The target was a PASTA domain-containing protein from Mycolicibacterium, of which the sequence studied may represent a single domain, and the binder was a nanobody (VHH).

Target sequence: MKKLLVAAMTVGMAVASSSTAAAEPSWTMPNLVGMDLQGAQDAIQSLTRGAVWFSGSTDLTGKGRAQIIDRNWQVCTSTPAAGATITTSTAVRFGVVRDTEKCP

Starting nanobody: QVQLVESGGGLVQAGGSLRLSCAASGRTDNIRKMGWFRQAPGKEREFVAAILWSSGTTYYADSVKGRFTISRDNAKNTVYLQMNSLKPEDTAVYYCAAARKYYYGGESIVKIYWGQGTQVTVSS

Modelled complex:
């Protein structure tokens, strides 16, 4: 919502609530590779104070296995990658394998 | 499918209190988080509070911290929002939300369910 604002000039500028478009909250994606999936998910919640609601995972082996107990899976990759900006609309996804498997 | 049924909204004077409730029914296994959002007229919907379902950890928007308390009753799959020291700027439609985890072809994805909303009006 970034409208220029110029056309409505005759009126409301006096009462401007300074409705400057507030920047959407954002965070820097941490490096969570090597953590178990439960820890990685918890880290996202702690970092974002609960604001990120989309945080999923996928079995990188192609075997189609469900991540039922997150603690039994380890993080190999993340989308977005470490260092990228995440916002409340970002879909965070972890690429995982079982804790007993090796990341590809 | 998850259904969310909200209650407890109404009209209250500034400084007053209200308690909102939201009961989840249907496919409530794998709910990972429940919480509240609100939307005032002409504004975007904003986060208010959340509770992580398994741990009970809570989070609050800065504008309500110290005044609002989110809590839960796991046996009833119900989340509550106790709103104290209400201000006119708290006037909004309050929406309950639940994040449920689904499994699909080796993926774990999250879907957000929304309640119908309940009006809270705080008069000065």
């Amino acid at each position: 919502m970034k409208k220029l604002l110029v056309a409505a000039m005759t009126v409301g500028m006096a009462v401007a609530s300074s409705s400057t478009a507030a920047a959407e909250p954002s965070w820097t994606m941490p490096n969570l590779v090597g953590m178990d999936l439960q820890g990685a998910q918890d880290a996202i919640q702690s970092l974002t104070r609960g604001a990120v609601w989309f945080s999923g995972s996928t079995d990188l082996t192609g075997k189609g296995r469900a991540q039922i107990i997150d603690r039994n899976w380890q993080v190999c990759t993340s989308t977005p990658a470490a260092g990228a900006t995440i916002t409340t609309s970002t879909a965070v996804r972890f690429g995982v394998v079982r804790d007993t498997e090796k990341c590809p | 499918q998850v259904q969310l049924v909200e209650s407890g909204g109404g009209l209250v004077q500034a400084g007053g209190s209200l308690r909102l409730s939201c009961a989840a029914s249907g496919r409530t296994d794998n709910i990972r988080k429940m919480g509240w959002f609100r939307q005032a007229p002409g504004k975007e919907r904003e986060f208010v509070a959340a509770i992580l379902w398994s741990s009970g950890t809570t989070y609050y928007a800065d504008s309500v911290k110290g005044r609002f308390t989110i809590s839960r009753d796991n046996a009833k799959n119900t989340v509550y929002l106790q709103m104290n020291s209400l201000k006119p700027e708290d006037t909004a439609v309050y929406y309950c939300a639940a994040a449920r985890k689904y499994y699909y072809g080796g993926e774990s994805i999250v879907k957000i369910y929304w309640g119908q909303g309940t009006q809270v009006t705080v008069s000065s």

The site ran from a helical stretch of the target (Q38 to S46), through a loop (R49 to F54) and a strand (S55 to D59), to a second loop (G64 to I68) and the helical D70. R93 lay on another strand. Residues are numbered sequentially along each chain, not by an antibody scheme, and belong to the nanobody unless assigned to the target.

All structures and effects described here came from prediction, and none was confirmed by experiment. Each trial modified the best design so far, called the baseline, and was compared with it.

Trial 1 combined Y59S, A99P, Y103F and G106H, and was predicted to diminish binding greatly. No reliable complex emerged. In the starting design, Y59 in CDR2 lay against target Q45, S46, R49 and G50. In CDR3, A99 touched target W53, Y103 covered target A66 to I68, and the G106 backbone hydrogen-bonded to target D59, G64 and Q67. With so much of the interface altered at once, no single substitution could be blamed.

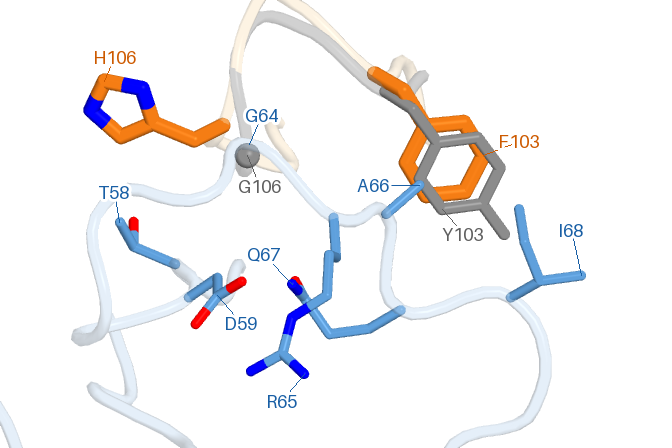
G106H and Y103F near target D59 and G64 to I68, with old side chains in gray, new ones in orange and target residues in blue. Only one of the repeated predictions is pictured each time, with dashes for its possible hydrogen bonds; a bond that most other predictions lack is treated as absent in the text.

Trial 2 introduced E107D in CDR3, and computed binding went up. The glutamate had only grazed target S57, T58 and Q67, whereas the aspartate formed a hydrogen bond to target T58. Since the charge was unchanged, the shorter side chain probably placed its carboxylate better against the strand. This variant became the baseline.

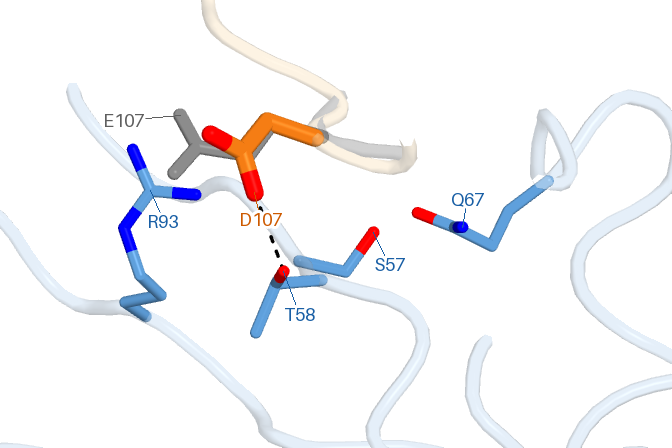
E107D beside target S57, T58, Q67 and R93.

In trial 3, G105R and S108P were strongly disfavored by the calculation. G105 had made only marginal contact with target G64, but S108 had paired its backbone with target S57 and hydrogen-bonded to target Q67. The variant could not be placed with confidence. Proline has no amide hydrogen and may have spoiled the strand pairing, although replacing a flexible glycine with arginine could also have distorted CDR3.

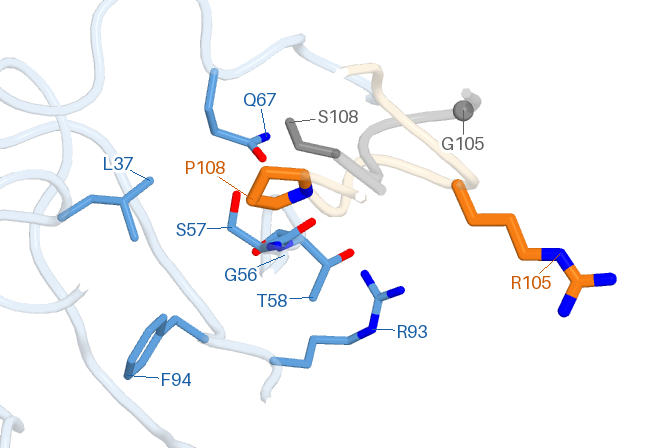
S108P and G105R, overlaid on the baseline pose, near target G56 to T58 and Q67.

Trial 4 brought together L52Q, Y103I, G106Y and S108Q, and predicted affinity fell sharply. The substitutions removed the CDR2 leucine that rested on target Q45, took away the aromatic ring over target A66 to I68, and enlarged two residues whose backbones bonded to the target strand. Crowding there was plausible, but the lack of a dependable structure left the cause open.

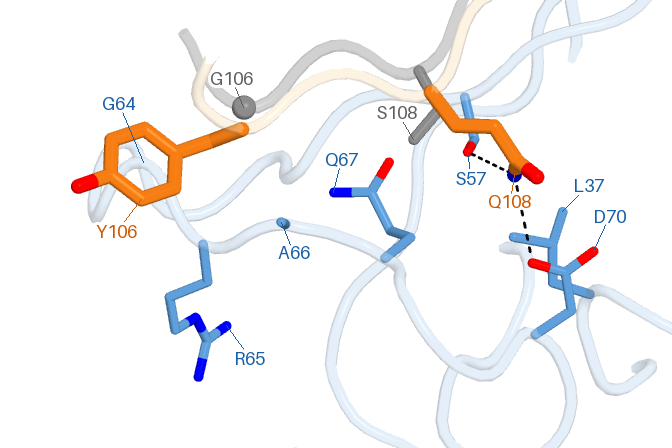
G106Y and S108Q near target S57, G64 to Q67 and D70.

The single substitution of trial 5, A99T, was computed to be highly unfavorable. Threonine still packed against target W53, as alanine had, and A50 now touched that tryptophan too, so no lost contact explained the result. The space beside the indole ring may have suited a methyl group better than a branched, partly polar side chain.

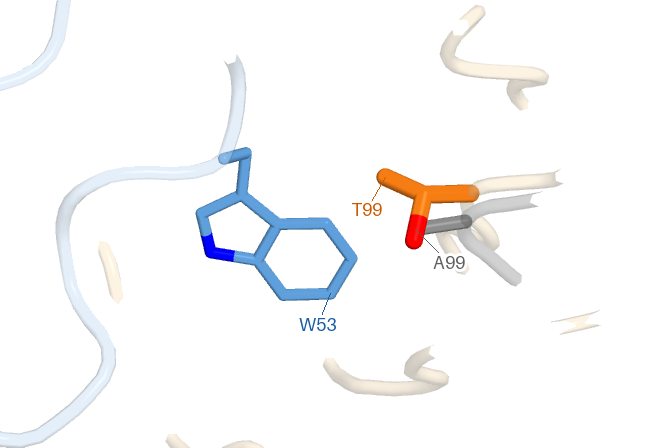
A99T next to target W53.

Trial 6 paired Y103F with S108A and was predicted to boost binding. Each substitution removed a hydroxyl group and a hydrogen bond to target Q67. F103 nevertheless kept the packing on target A66, Q67 and I68, and A108 kept the backbone pairing with target S57. Hydrogen bonds may barely repay the cost of taking polar groups out of water, which could account for the result, but the two effects were not separated. Both substitutions were carried forward.

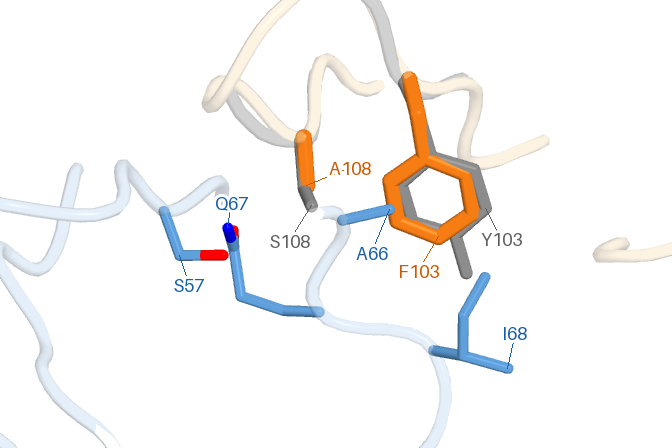
Y103F and S108A beside target S57 and A66 to I68.

With R32Y and V110F in trial 7, computed binding was essentially unchanged. In CDR1, R32 gave up a salt bridge to target D70, while the tyrosine packed on target Q41 and Q45 and hydrogen-bonded to target D42 and the Q41 backbone. In CDR3, V110 had scarcely reached the target, whereas F110 lay on target Q41 and S55 and paired with the S55 backbone. The new contacts may only have offset the lost salt bridge, and the baseline was retained.

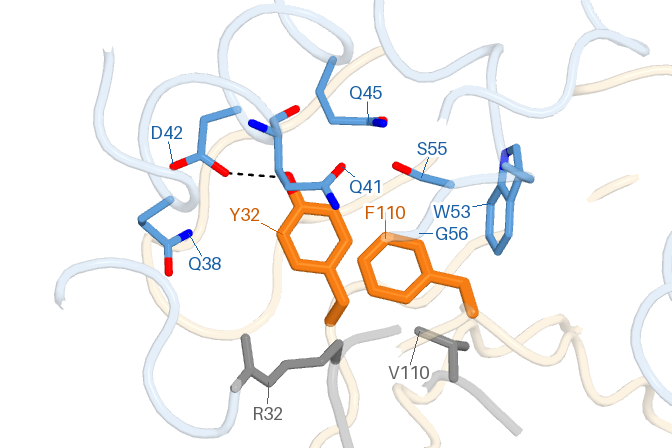
R32Y and V110F near target Q41, D42, Q45 and S55.

Trial 8 tested Y59I, A98R, A99V and F103G, and predicted affinity dropped steeply. No trustworthy binding mode was found. The variant had lost the rings at positions 59 and 103, which covered separate target loops, and replaced two alanines near target W53 with larger residues. Valine is branched like threonine, so the difficulty of trial 5 may have recurred among other problems.

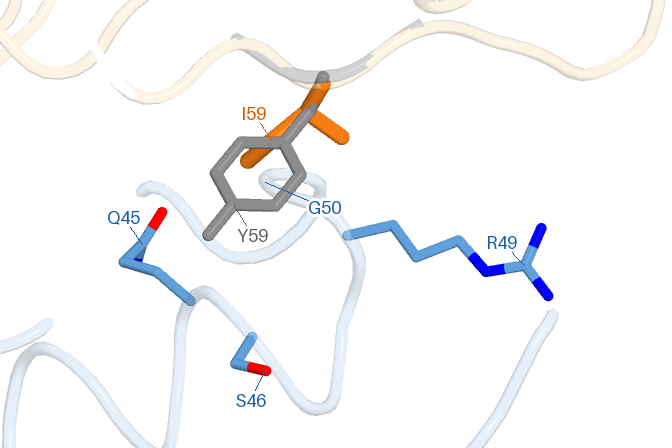
Y59I, overlaid on the baseline pose, beside target Q45, S46, R49 and G50.

In trial 9, Y59T and I112Y were computed to be very unfavorable. The position of the nanobody became uncertain. Threonine was probably too short to span target Q45, S46, R49 and G50 as tyrosine had. At the end of CDR3, a tyrosine may also have been too large where I112 had fitted against target W53 and F54.

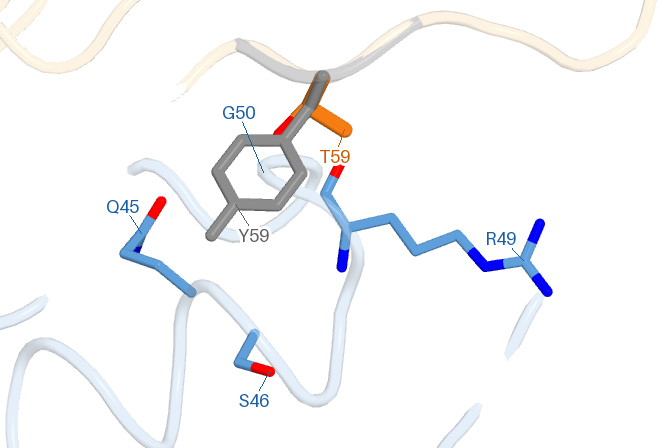
Y59T, overlaid on the baseline pose, beside target Q45, S46, R49 and G50.

Trial 10 made two CDR2 substitutions, L52R and Y59R, which were predicted to diminish binding severely. Both original residues had packed on target Q45, and their replacement left no convincing complex. The arginines added positive charge to a region that already held target R49 close to the nanobody's K65, so repulsion may have compounded the loss of packing.

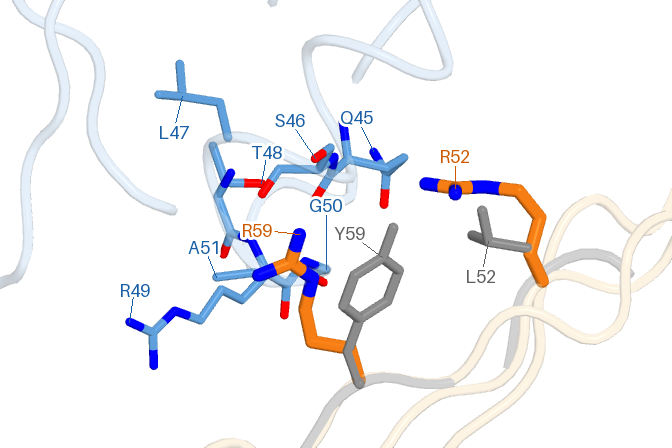
Y59R and L52R, overlaid on the baseline pose, near target Q45 to A51.

For D107I and I112M in trial 11, predicted affinity stayed about level. Isoleucine lost the hydrogen bond to target T58 and only brushed the surrounding residues, while methionine preserved the packing on target W53 and F54. The T58 bond was therefore not indispensable, though a benefit from the flexible methionine could have masked its loss. Neither substitution was kept.

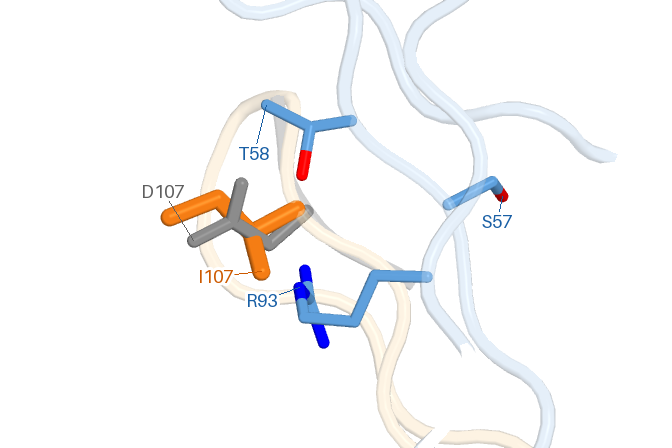
D107I beside target S57, T58 and R93.

Trial 12 combined A98Y with A108N, and computed binding went down. Y98 had as little contact with target W53 as the alanine before it. N108 retained the backbone pairing with target S57 and packed on target Q67, while F103 lost its own contact with that glutamine. Framework F47 and CDR1 R32 gained contacts, so the interface offered no clear reason for the decline.

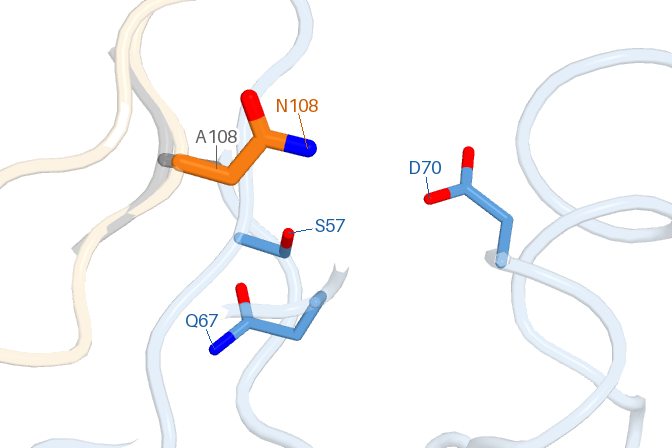
A108N near target S57, Q67 and D70.

L52F and V110S, in trial 13, were heavily disfavored by the calculation. F52 still packed on target Q45, and S110 added a hydrogen bond to the backbone of target S55, but Y59 lost contact with target S46. The larger ring may have disturbed the seating of CDR2, or serine may have served poorly where valine had bordered target W53 and F54. These modest contact changes did not fully explain the size of the effect.

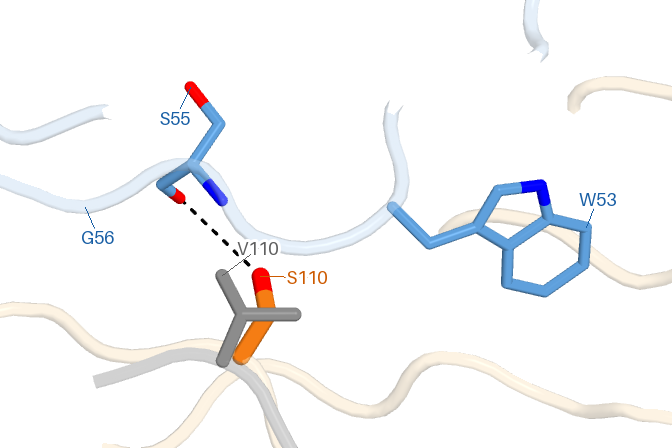
V110S beside target W53, S55 and G56.

Trial 14 introduced L52H, Y59R, A97S and F103L, and computed binding went down a long way. No well-defined complex was obtained. Besides changing both CDR2 residues on target Q45, the variant put a hydroxyl where A97 had packed on target W53 and removed the ring over target A66 to I68. Any of these could have contributed.

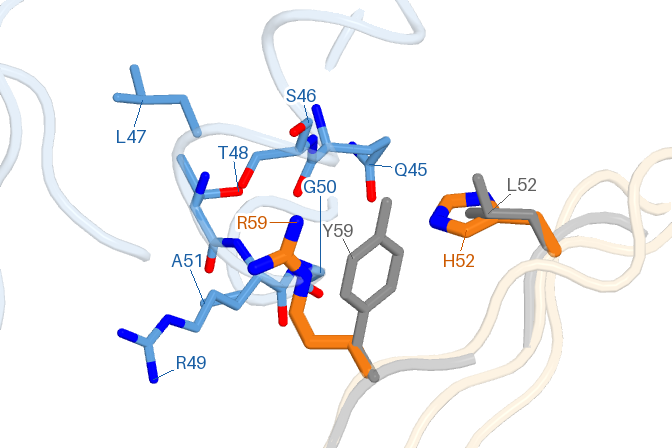
Y59R and L52H, overlaid on the baseline pose, near target Q45 to A51.

In trial 15, the set Y59G, F103E, D107Y and V110F was computed to be unfavorable. The nanobody shifted on the target, exchanging the broad packing of Y59 for a backbone hydrogen bond to target R49, and framework D62 lost its salt bridge to that arginine. E103 reached only target I68, Y107 packed on target T58 instead of hydrogen-bonding, and F110 engaged target S55. The added contacts apparently did not compensate for those lost.

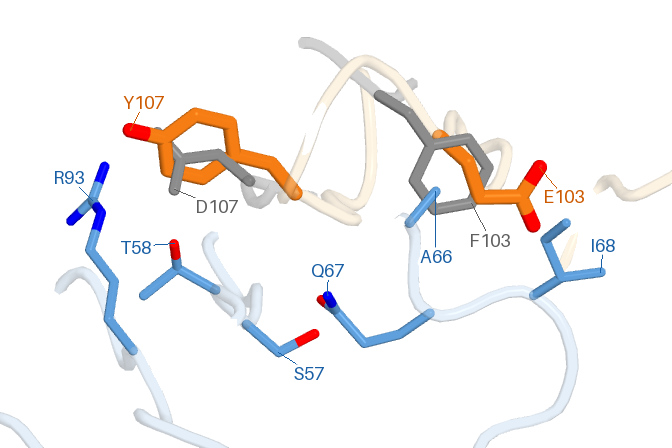
D107Y and F103E near target S57, T58, A66 to I68 and R93.

Trial 16 combined N30Y, R32Y, A108S and V110F, and predicted affinity rose. In CDR1, N30 had made no stable contact, whereas Y30 packed on target I68. Y32 again traded the target D70 salt bridge for the helix, and F110 engaged target Q41 and S55. The restored S108 packed on and hydrogen-bonded to target Q67, which F103 no longer touched, and K101 gained a bond to the target I68 backbone. Because R32Y and V110F had been neutral together, the gain probably depended on N30Y, A108S or their interplay with that pair. All four entered the baseline.

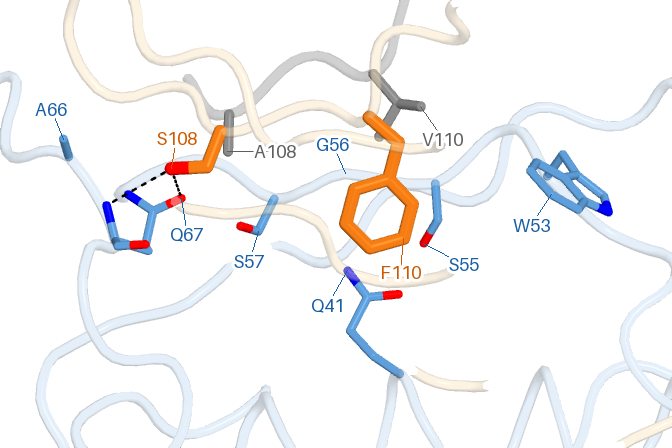
A108S and V110F near target Q41, S55 to S57 and Q67.

Trial 17 tested L52N, K101M, D107N and I112V, which were predicted to diminish binding substantially. M101 lost the lysine's salt bridge to target D70 and its bonds to the backbone of target Q67 and I68. N107 kept the hydrogen bond to target T58 but lacked the salt bridge that D107 now made with target R93. N52 no longer packed on target Q45, V112 no longer reached target F54, and CDR1 loosened from the helix. Lost charge pairing and lost packing probably both mattered.

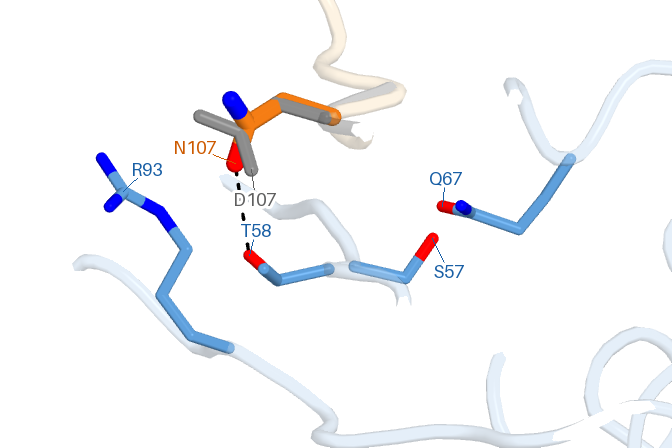
D107N beside target S57, T58, Q67 and R93.

In trial 18, F103W, G105N, S108A and F110Y were disfavored by the calculation. W103 added packing and a hydrogen bond at target Q67, and N105 remained peripheral. However, A108 gave up the serine's bonds to that glutamine, neither Y110 nor Y32 packed on target Q41, and K101 lost its bond to target I68. Alanine at 108 had been part of a favorable pair in trial 6, so its effect may have depended on its neighbors.

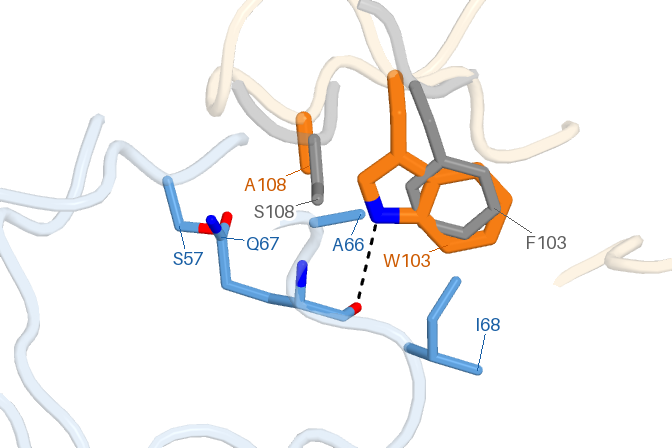
S108A and F103W beside target S57 and A66 to I68.

Trial 19 introduced K33Y, Y59L, D107N and S108L, and computed binding went down drastically. The variant had no reliable placement. In CDR1, K33 had hydrogen-bonded to target Q45 and the backbone of target G50 and V52 while packing on target W53, a role that tyrosine was unlikely to reproduce. The Y59 ring, the D107 charge and the S108 hydroxyl were removed as well, so the cause could not be localized.

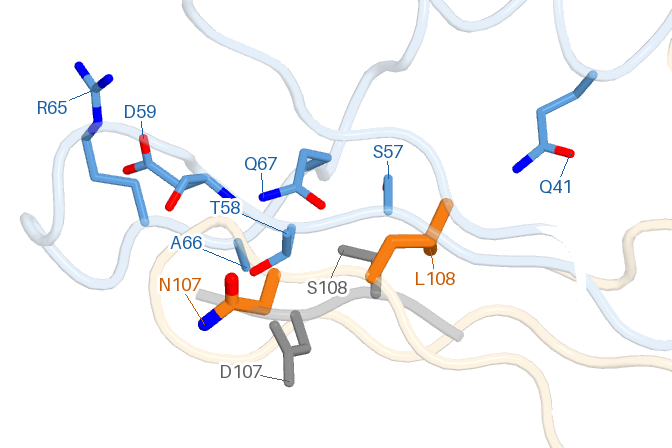
S108L and D107N, overlaid on the baseline pose, near target S57 to D59 and Q67.

The best design was therefore that of trial 16, which differed from the start by N30Y, R32Y, Y103F, E107D and V110F. Its modelled interface was confident, and its predicted binding was far stronger than that of the starting nanobody.

Final nanobody: QVQLVESGGGLVQAGGSLRLSCAASGRTDYIYKMGWFRQAPGKEREFVAAILWSSGTTYYADSVKGRFTISRDNAKNTVYLQMNSLKPEDTAVYYCAAARKYFYGGDSIFKIYWGQGTQVTVSS

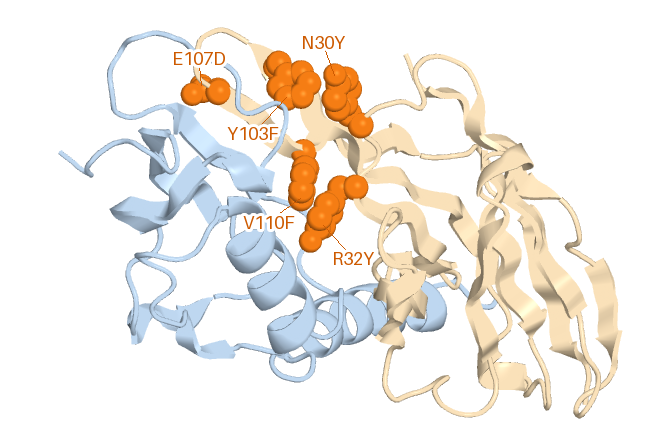
The final complex, with the target in pale blue, the nanobody in pale orange and side chains that differ from the start as orange spheres.

Overall, the predictions favored a close, largely nonpolar fit around target W53, supplied by F37, F47, A97, A99 and I112, with K33 adding packing and nearby hydrogen bonds. Along the target helix and first loop, they favored L52 and Y59, with Y32 and F110 accommodated at target Q41. The second target loop suited aromatic rings at positions 30 and 103. The target strand was engaged through the backbones of G106, a small residue at 108 and F110, while D62, K101 and D107 complemented the charges of target R49, D70 and R93, respectively.

The calculations argued against a branched side chain at position 99, positive charge added near target R49, and bulk or proline at 106 and 108. Every variant that replaced L52 or Y59, or removed the ring at 103, was also disfavored. Apart from A99T and E107D, however, substitutions were tested only in groups, so most of these preferences remain inferences about combinations.